The target is KhpA, a small bacterial RNA-binding protein, though the sequence used here may be only one domain of it.

Target sequence: MEQLITTIAKAIVDHPDEVKVNREEKKGEIVYTLSVHQDDIGKVIGKQGRIAKAIRTVVYAAASGKSMRVTLKIND

The site is a mostly helical surface. Its middle is greasy, built from the target's Leu4, Ile8, Ala11, Ile12, Ile51, Ala54, Ile55 and Val58. Charge sits around the edges, with Asp14 on one side and Arg50 and Lys53 on another. The structures and the binding outcomes described here are all computed, and only experiments could confirm them.

The binder is a 93-residue helical minibinder.

Starting sequence: SNAKVDAAEEFFELLEEEFGGEYSEKRAEKFFEVFSLIFSQMTLKELRELRDKIADKLAKPGPKSKTIRGIVAKALAQAIAAKEELGEDEDDQ

Backbone model:
Amino acid sequence: MEQLITTIAKAIVDHPDEVKVNREEKKGEIVYTLSVHQDDIGKVIGKQGRIAKAIRTVVYAAASGKSMRVTLKIND
Amino acid sequence: SNAKVDAAEEFFELLEEEFGGEYSEKRAEKFFEVFSLIFSQMTLKELRELRDKIADKLAKPGPKSKTIRGIVAKALAQAIAAKEELGEDEDDQ
Repeated sequence: MEQLITTIAKAIVDHPDEVKVNREEKKGEIVYTLSVHQDDIGKVIGKQGRIAKAIRTVVYAAASGKSMRVTLKIND
Repeated sequence: SNAKVDAAEEFFELLEEEFGGEYSEKRAEKFFEVFSLIFSQMTLKELRELRDKIADKLAKPGPKSKTIRGIVAKALAQAIAAKEELGEDEDDQ
């Protein structure tokens, strides 16, 4: 999961070596937090949040069928 | 329908809408890696279903190797071909 999120983010941003994914497990939930360079935040969100939606759509489908809920946060 | 197929289709459509221009070769190679990774997580059945689902969108005149449409067309074809040729020997990769 982290690799999928990292690979997508690195393709979009101008500072790929600043891409970080943090995994936290909460009660019944796994939360991934994507962090990118300050100058790349707009690229990851996209106009009207469209890029963030695209990333979440792929990530949530990859997690479908798992017993735990997965949430992707973008640290903006 | 299959959640992975539906998500891959939506991802392609949103990226094409947002990044519908032509990319530099370096950026195009990175997006090719993205779609190759997504497709590597799908079965041959799912990949064929996706191909059939988006065939009209990929068949539009002049797909370029440096557009999302051209990148997806290439990555999807390569993923299907690889699984057809090496599926018996690569299922433990």

Its first two helices do the touching. On helix 1, Ala7 meets the target's Thr57, Phe11 fits among Ile8, Ala54 and Val58, Glu18 rests on Ile51, and Glu10 pairs with the positive Lys53. On helix 2, Arg27 forms a salt bridge with the target's Asp14 and hydrogen-bonds to the backbone of Ala11. Lys30 and Phe31 cover Ala11, Val34 meets Thr7 and Ile8, Leu37 meets Leu4, and Ile38 meets Val58. Each step below was compared with the best design so far, which at first is this one.

## Step 1: Lys30 and Lys83

The swaps were asparagine in place of Lys30 and asparagine in place of Lys83. Predicted binding was much weaker than in the best design so far, so neither was kept. Lys30, on helix 2, had lain against the target's Ala11, while Lys83, on helix 4, had no steady contact with the target. The model could not place the new complex reliably, so its contacts can't be read. One possible reason is that asparagine is too short to replace lysine's long chain over Ala11.

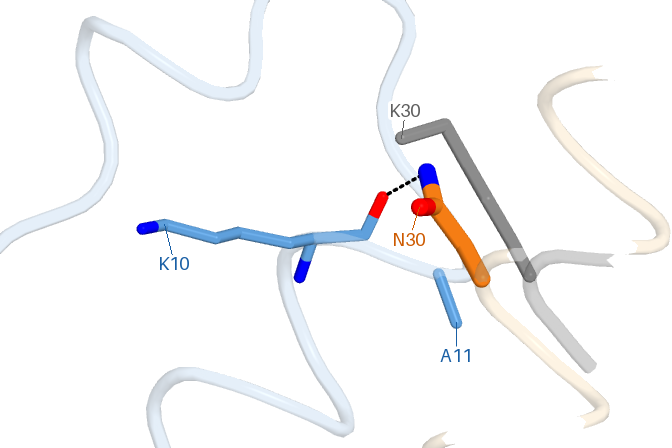
Asparagine in place of Lys30 (new side chain orange, old one gray), near the target's Lys10 and Ala11 (blue). Each close-up shows one of several predicted models, with close polar atoms joined by dashes; some don't hold up in repeat predictions, and the text doesn't count them.

## Step 2: Arg27 and Lys30

This step put valine in place of Arg27 and threonine in place of Lys30. For this variant, the predicted affinity declined sharply, and the starting design remained the best. Arg27 had held the target's Asp14 by charge and the backbone of Ala11 by a hydrogen bond; Lys30 had covered Ala11. Again no trustworthy placement came out. Valine has neither charge nor polar groups in its side chain, so it could not have replaced Arg27's bonds, which probably contributed to the loss.

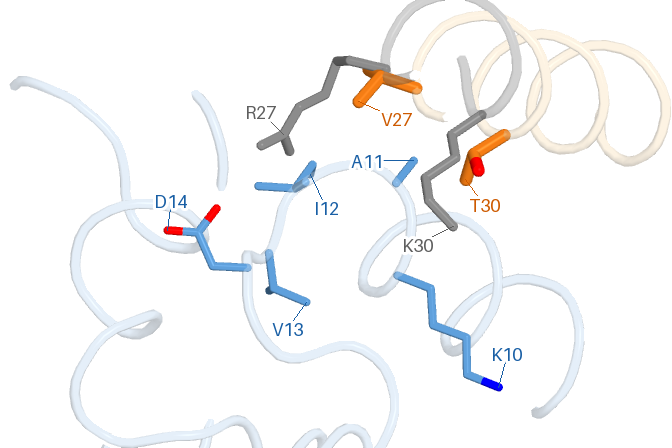
Valine in place of Arg27 and threonine in place of Lys30, near the target's Lys10, Ala11, Ile12, Val13 and Asp14.

## Step 3: Ala3 and Leu14

Glutamate went in place of Ala3 and alanine in place of Leu14, both on helix 1. When these were introduced, the modelled complex became much tighter, and both swaps were carried forward. Ala3 had only grazed the target's Ala61; Glu3 hydrogen-bonded to Ser64. Leu14 had made slight contact with the target's Arg50 and Ala54, and the smaller Ala14 sat more firmly against Arg50. The new polar bond may explain part of the gain, but the two swaps were not tested apart.

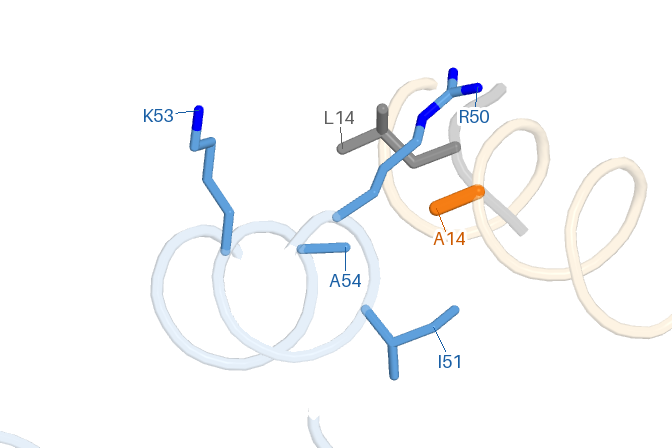
Alanine in place of Leu14, near the target's Arg50, Ile51, Lys53 and Ala54.

## Step 4: Ala14 and Val34

Here glutamine in place of Ala14 and phenylalanine in place of Val34 were examined. Binding was predicted to be greatly diminished by the pair, and the design from step 3 stood. Ala14 had rested on the target's Arg50, and Val34, on helix 2, on Thr7 and Ile8. The new complex had no dependable placement. Both replacements are larger than what they replaced, so crowding is a fair guess, though not one the model can confirm.

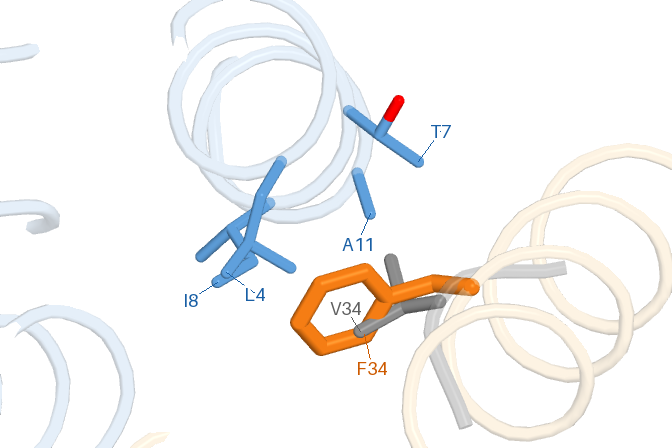
Phenylalanine in place of Val34, laid onto the earlier design's pose, near the target's Leu4, Thr7, Ile8 and Ala11.

## Step 5: Lys4 and Phe11

The swaps were glutamate in place of Lys4 and tryptophan in place of Phe11, both on helix 1. Predicted binding was much weaker than in the best design so far, and both were dropped. Lys4 had lain along the target's Ala61, and Glu4 scarcely reached it. Trp11 still met Ile8, Ala54 and Val58, just as Phe11 had, but the binder's Phe31 lost its contact with Ile12. Tryptophan's extra bulk may have disturbed the fit around it, even with its own contacts intact.

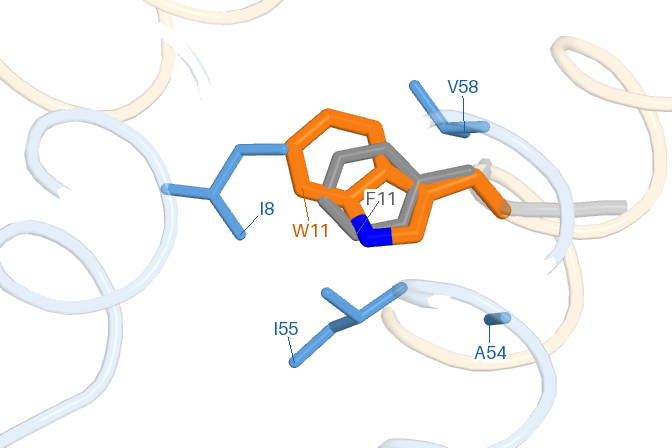
Tryptophan in place of Phe11, near the target's Ile8, Ala54, Ile55 and Val58.

## Step 6: Glu10 and Tyr23

Leucine went in place of both Glu10, on helix 1, and Tyr23, in a loop. For this variant, the predicted affinity improved, and both swaps were carried forward. In the best design so far, Glu10 had only brushed the target's Ala54. Leu10 lay against Lys53, Ala54 and Thr57. Position 23 had no steady contact with the target before or after. The binder's Phe19 lost its contact with Ile51, so the predicted gain came despite a loss nearby. The likeliest source is the greasy leucine meeting Ala54, which a charged glutamate suits poorly.

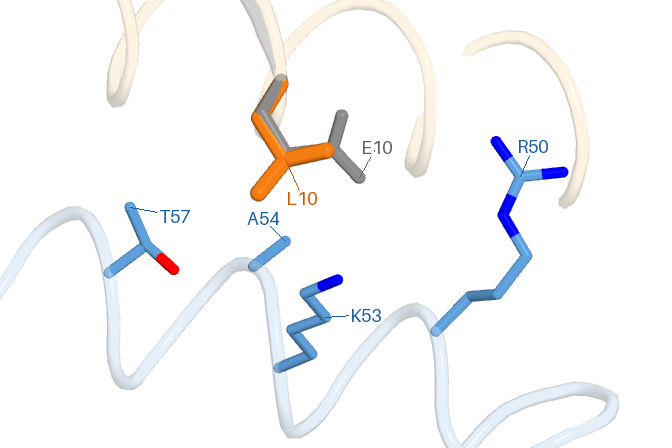
Leucine in place of Glu10, near the target's Arg50, Lys53, Ala54 and Thr57.

## Step 7: Arg27 and Ile38

This step put lysine in place of Arg27 and aspartate in place of Ile38, both on helix 2. When they were introduced, the modelled complex became much weaker, and the design from step 6 stayed the best. By now Arg27 was hydrogen-bonding to the backbone of the target's Ala11, Ile12 and Val13 as well as pairing with Asp14. Lys27 kept the bonds to Ala11 and Val13 but not the salt bridge. Ile38 had covered the target's Val58, and Asp38 hardly met it. A charged side chain is a poor partner for valine, which may account for much of the loss.

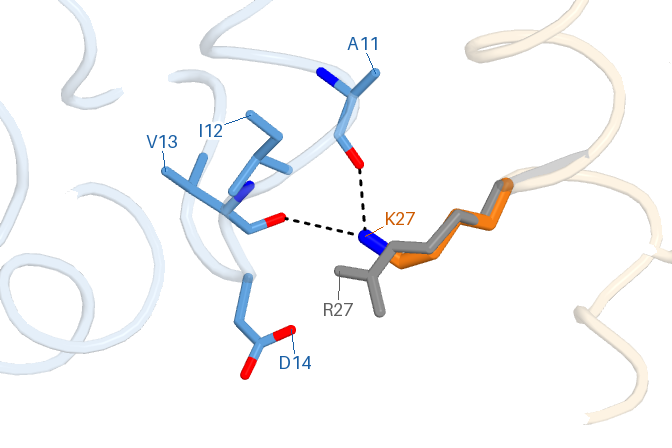
Lysine in place of Arg27, near the target's Ala11, Ile12, Val13 and Asp14.

## Step 8: Leu15 and Arg27

Here phenylalanine in place of Leu15 and alanine in place of Arg27 were examined. Binding was predicted to be greatly diminished, and neither was kept. Phe15, on helix 1, added the target's Ile51 to the contact with Ile12 that Leu15 already had, and the binder's Phe11 gained Ile55. Ala27, however, had no steady contact at all. The added greasy contact evidently did not make up the difference; losing every polar bond at position 27 is the likelier cause.

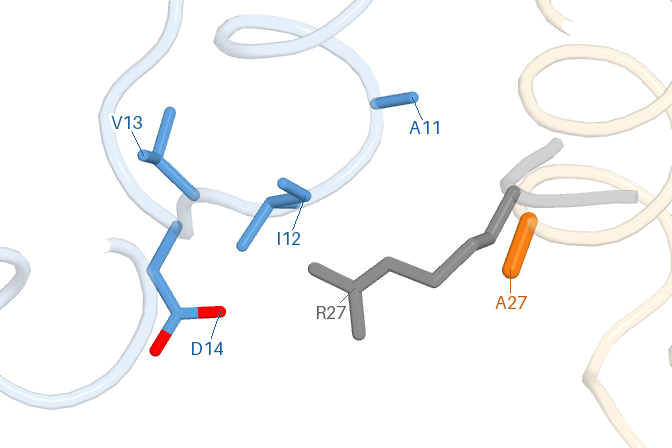
Alanine in place of Arg27, near the target's Ala11, Ile12, Val13 and Asp14.

## Step 9: Arg27 and Glu90

The swaps were threonine in place of Arg27 and aspartate in place of Glu90, a loop residue. Predicted binding was weaker than in the best design so far, and both were set aside. Thr27 lost the salt bridge to the target's Asp14 and all the backbone hydrogen bonds. Position 90 had no steady contact either way, so the loss probably traces to position 27, where threonine is short and uncharged. A new contact between the binder's Leu37 and the target's Gln3 did not rescue it.

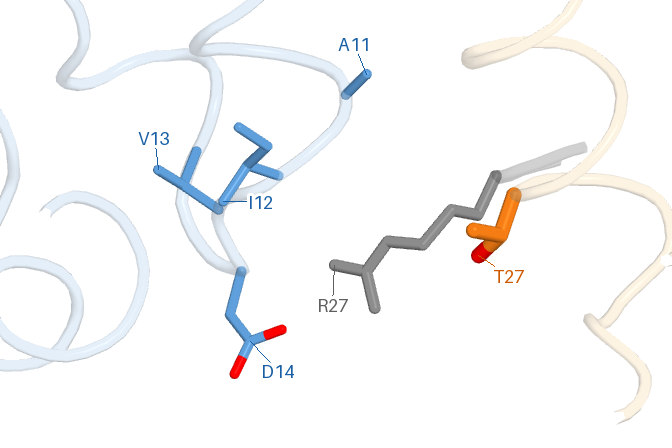
Threonine in place of Arg27, near the target's Ala11, Ile12, Val13 and Asp14.

## Step 10: Arg27 and Phe31

Lysine went in place of Arg27 and methionine in place of Phe31. For this variant, the predicted affinity held about steady, so the best design so far was left unchanged. Lys27 still hydrogen-bonded to the backbone of the target's Ala11 and Ile12, though without the salt bridge to Asp14. Met31 kept Ala11 but not Ile12, and the binder's Glu3 lost its bond to Ser64. With so much lost, a drop in the predicted affinity might have been expected, and the contacts don't explain why it held.

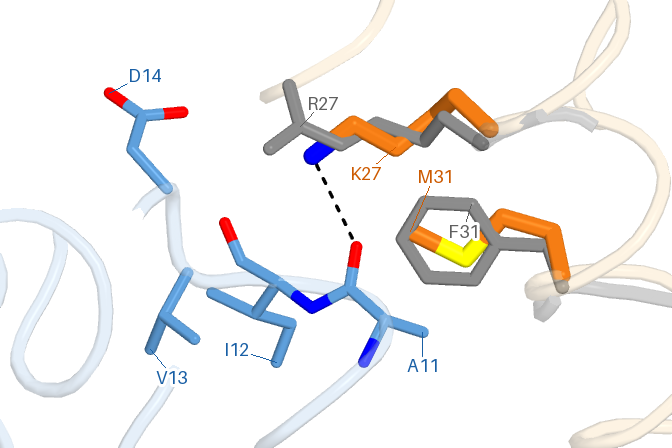
Lysine in place of Arg27 and methionine in place of Phe31, near the target's Ala11, Ile12, Val13 and Asp14.

## Step 11: Phe11 and Ile38

This step put tyrosine in place of Phe11 and valine in place of Ile38. When they were introduced, the modelled complex became much weaker, and neither was carried forward. Tyr11 met the same target residues as Phe11: Ile8, Ala54 and Val58. Val38 made only light contact with Leu4 and Val58, where Ile38 had covered Val58 properly. Tyrosine's added hydroxyl may sit badly among greasy neighbors, but valine's smaller size could matter as much.

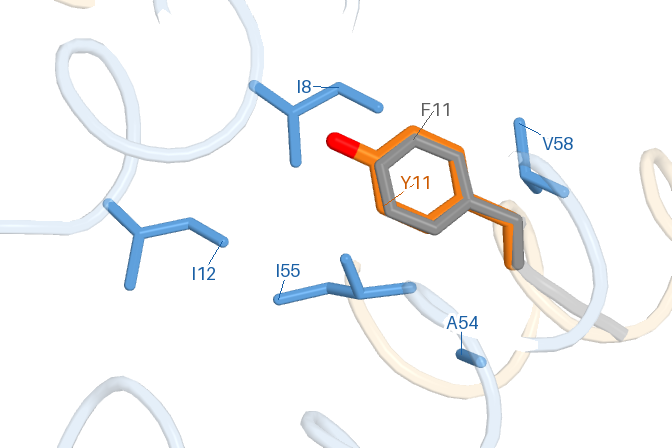
Tyrosine in place of Phe11, near the target's Ile8, Ile12, Ala54, Ile55 and Val58.

## Step 12: Phe31 and Val34

Here leucine in place of Phe31 and aspartate in place of Val34 were examined. Binding was predicted to be greatly diminished, and the design from step 6 stood. Phe31 had covered the target's Ala11 and Ile12, and Val34 had met Thr7 and Ile8. The model gave no reliable placement for the variant. A negative charge in place of greasy Val34 is the more suspect change, since leucine at least stays greasy.

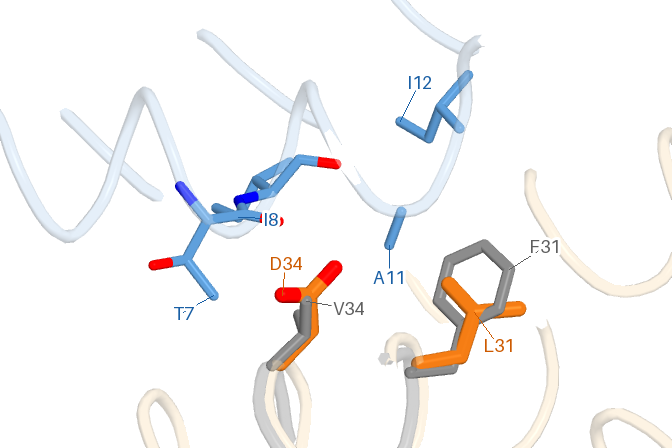
Leucine in place of Phe31 and aspartate in place of Val34, near the target's Thr7, Ile8, Ala11 and Ile12.

## Step 13: Leu10 and Phe19

The swaps were phenylalanine in place of Leu10 and glycine in place of Phe19, a loop residue. Predicted binding was about the same as in the best design so far, which therefore stayed in place. Phe10 kept the target's Lys53 and Ala54 and traded Thr57 for Arg50. Gly19, with no side chain, lost Ile12, and the binder's Leu15 lost it too. The binder's Glu18 gained contacts with the target's Gly46 and Lys47. Gains and losses may simply have offset each other.

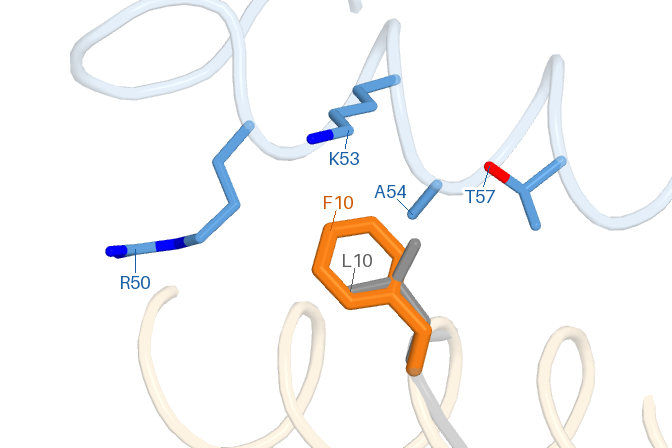
Phenylalanine in place of Leu10, near the target's Arg50, Lys53, Ala54 and Thr57.

## Step 14: Arg27 and Leu37

Glutamine went in place of Arg27 and isoleucine in place of Leu37. For this variant, the predicted affinity declined, and both swaps were dropped. Gln27 kept a hydrogen bond to the backbone of the target's Ala11 but lost those to Ile12 and Val13, along with the salt bridge to Asp14. Ile37 held on to Thr7 but let go of Leu4. Glutamine is polar yet uncharged, so it cannot form a salt bridge with Asp14, a probable part of the loss.

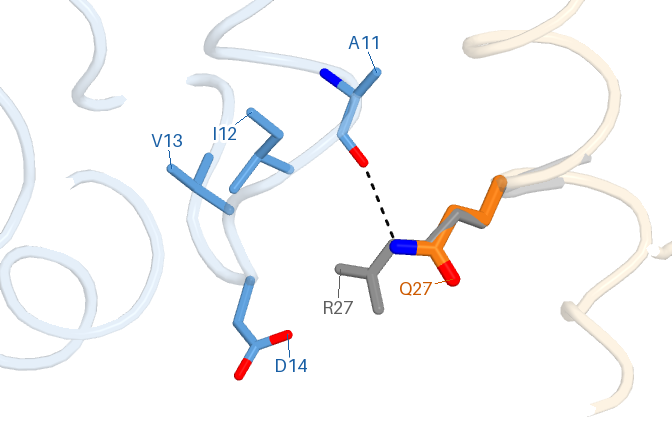
Glutamine in place of Arg27, near the target's Ala11, Ile12, Val13 and Asp14.

## Step 15: Ala7 and Glu17

This step put tyrosine in place of both Ala7 and Glu17, on helix 1. When they were introduced, the modelled complex became much weaker, and the best design so far was unchanged. Ala7 had sat against the target's Thr57 and Val58, and Glu17 had paired with the positive Arg50. No dependable placement emerged. Tyrosine is far larger than alanine and lacks glutamate's charge, so either swap could be to blame.

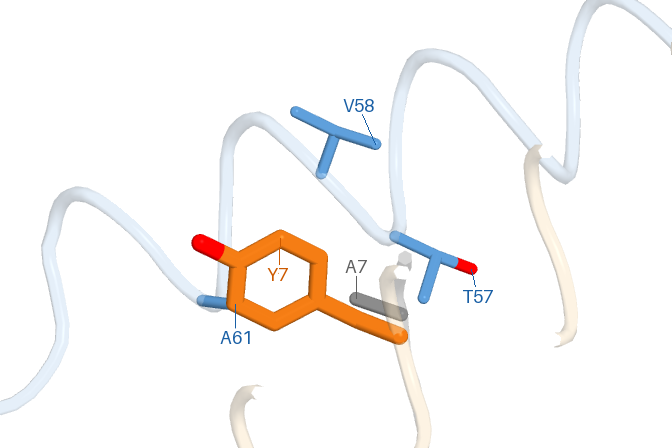
Tyrosine in place of Ala7, near the target's Thr57, Val58 and Ala61.

## Step 16: Leu15 and Glu33

Here methionine in place of Leu15 and aspartate in place of Glu33 were examined. Binding was predicted to be enhanced, and both swaps were carried forward. Met15 kept the target's Ile12 and added Ile51, while Asp33, on helix 2, touched Thr7 less than Glu33 had. The binder's Leu37 gained Gln3, but Leu10 lost Thr57 and Phe31 lost Ile12. Methionine's long, greasy side chain suits two isoleucines, which may be where the predicted gain came from.

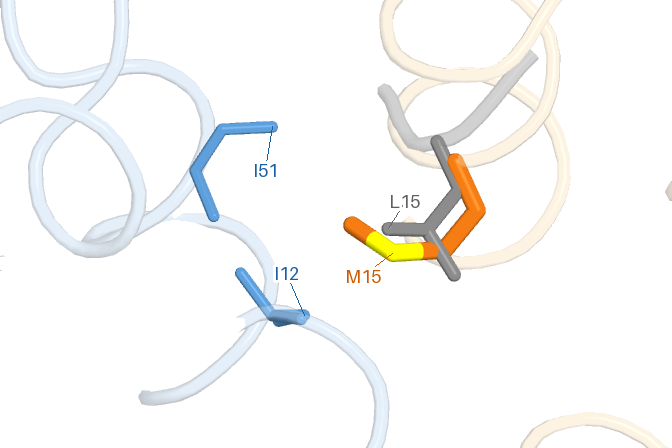
Methionine in place of Leu15, near the target's Ile12 and Ile51.

## The final design

The design from step 16 is the overall best, predicted to bind far better than the start. It carries Glu3, Ala14, Leu10, Leu23, Met15 and Asp33.

Final sequence: SNEKVDAAELFFEAMEEEFGGELSEKRAEKFFDVFSLIFSQMTLKELRELRDKIADKLAKPGPKSKTIRGIVAKALAQAIAAKEELGEDEDDQ

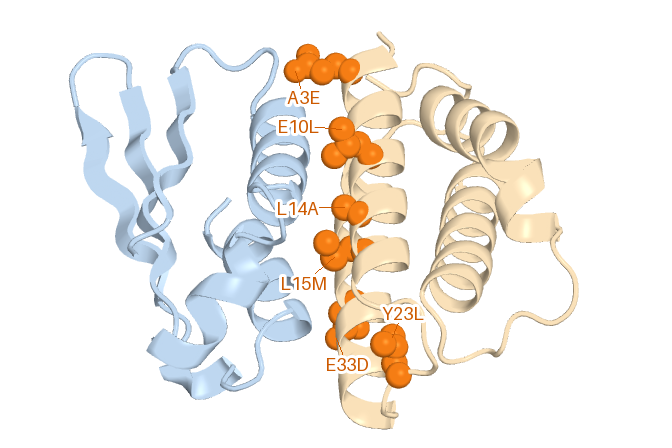
The whole final complex, with the target pale blue, the binder pale orange, and the side chains that differ from the start shown as orange spheres.

## What this target wants from a binder

The predictions favor a greasy core with charge placed at its edges. Because swaps came in pairs, each lesson is a leaning, not a proof.

At the core, Phe11 covers the target's Ile8, Ala54 and Val58; tryptophan and tyrosine there both came with large predicted losses. Val34 and Ile38 look best left as modest greasy residues, since every variant that changed either one was predicted to fare much worse. Position 10 favors a greasy side chain over Ala54, with leucine and phenylalanine about equal. Position 15 favors methionine, reaching Ile12 and Ile51. Position 31 may be more forgiving, as methionine was tolerated there. Position 7 probably needs to stay small.

At the edges, position 27 should carry a positive charge near the target's Asp14. Uncharged replacements always accompanied a predicted loss, while lysine was tolerated once. Keeping Lys30 over Ala11, Glu17 opposite Arg50 and Glu3 near Ser64 is also favored. What to avoid is negative charge against the greasy patch, extra bulk where the fit is close, and short or uncharged side chains in place of Arg27.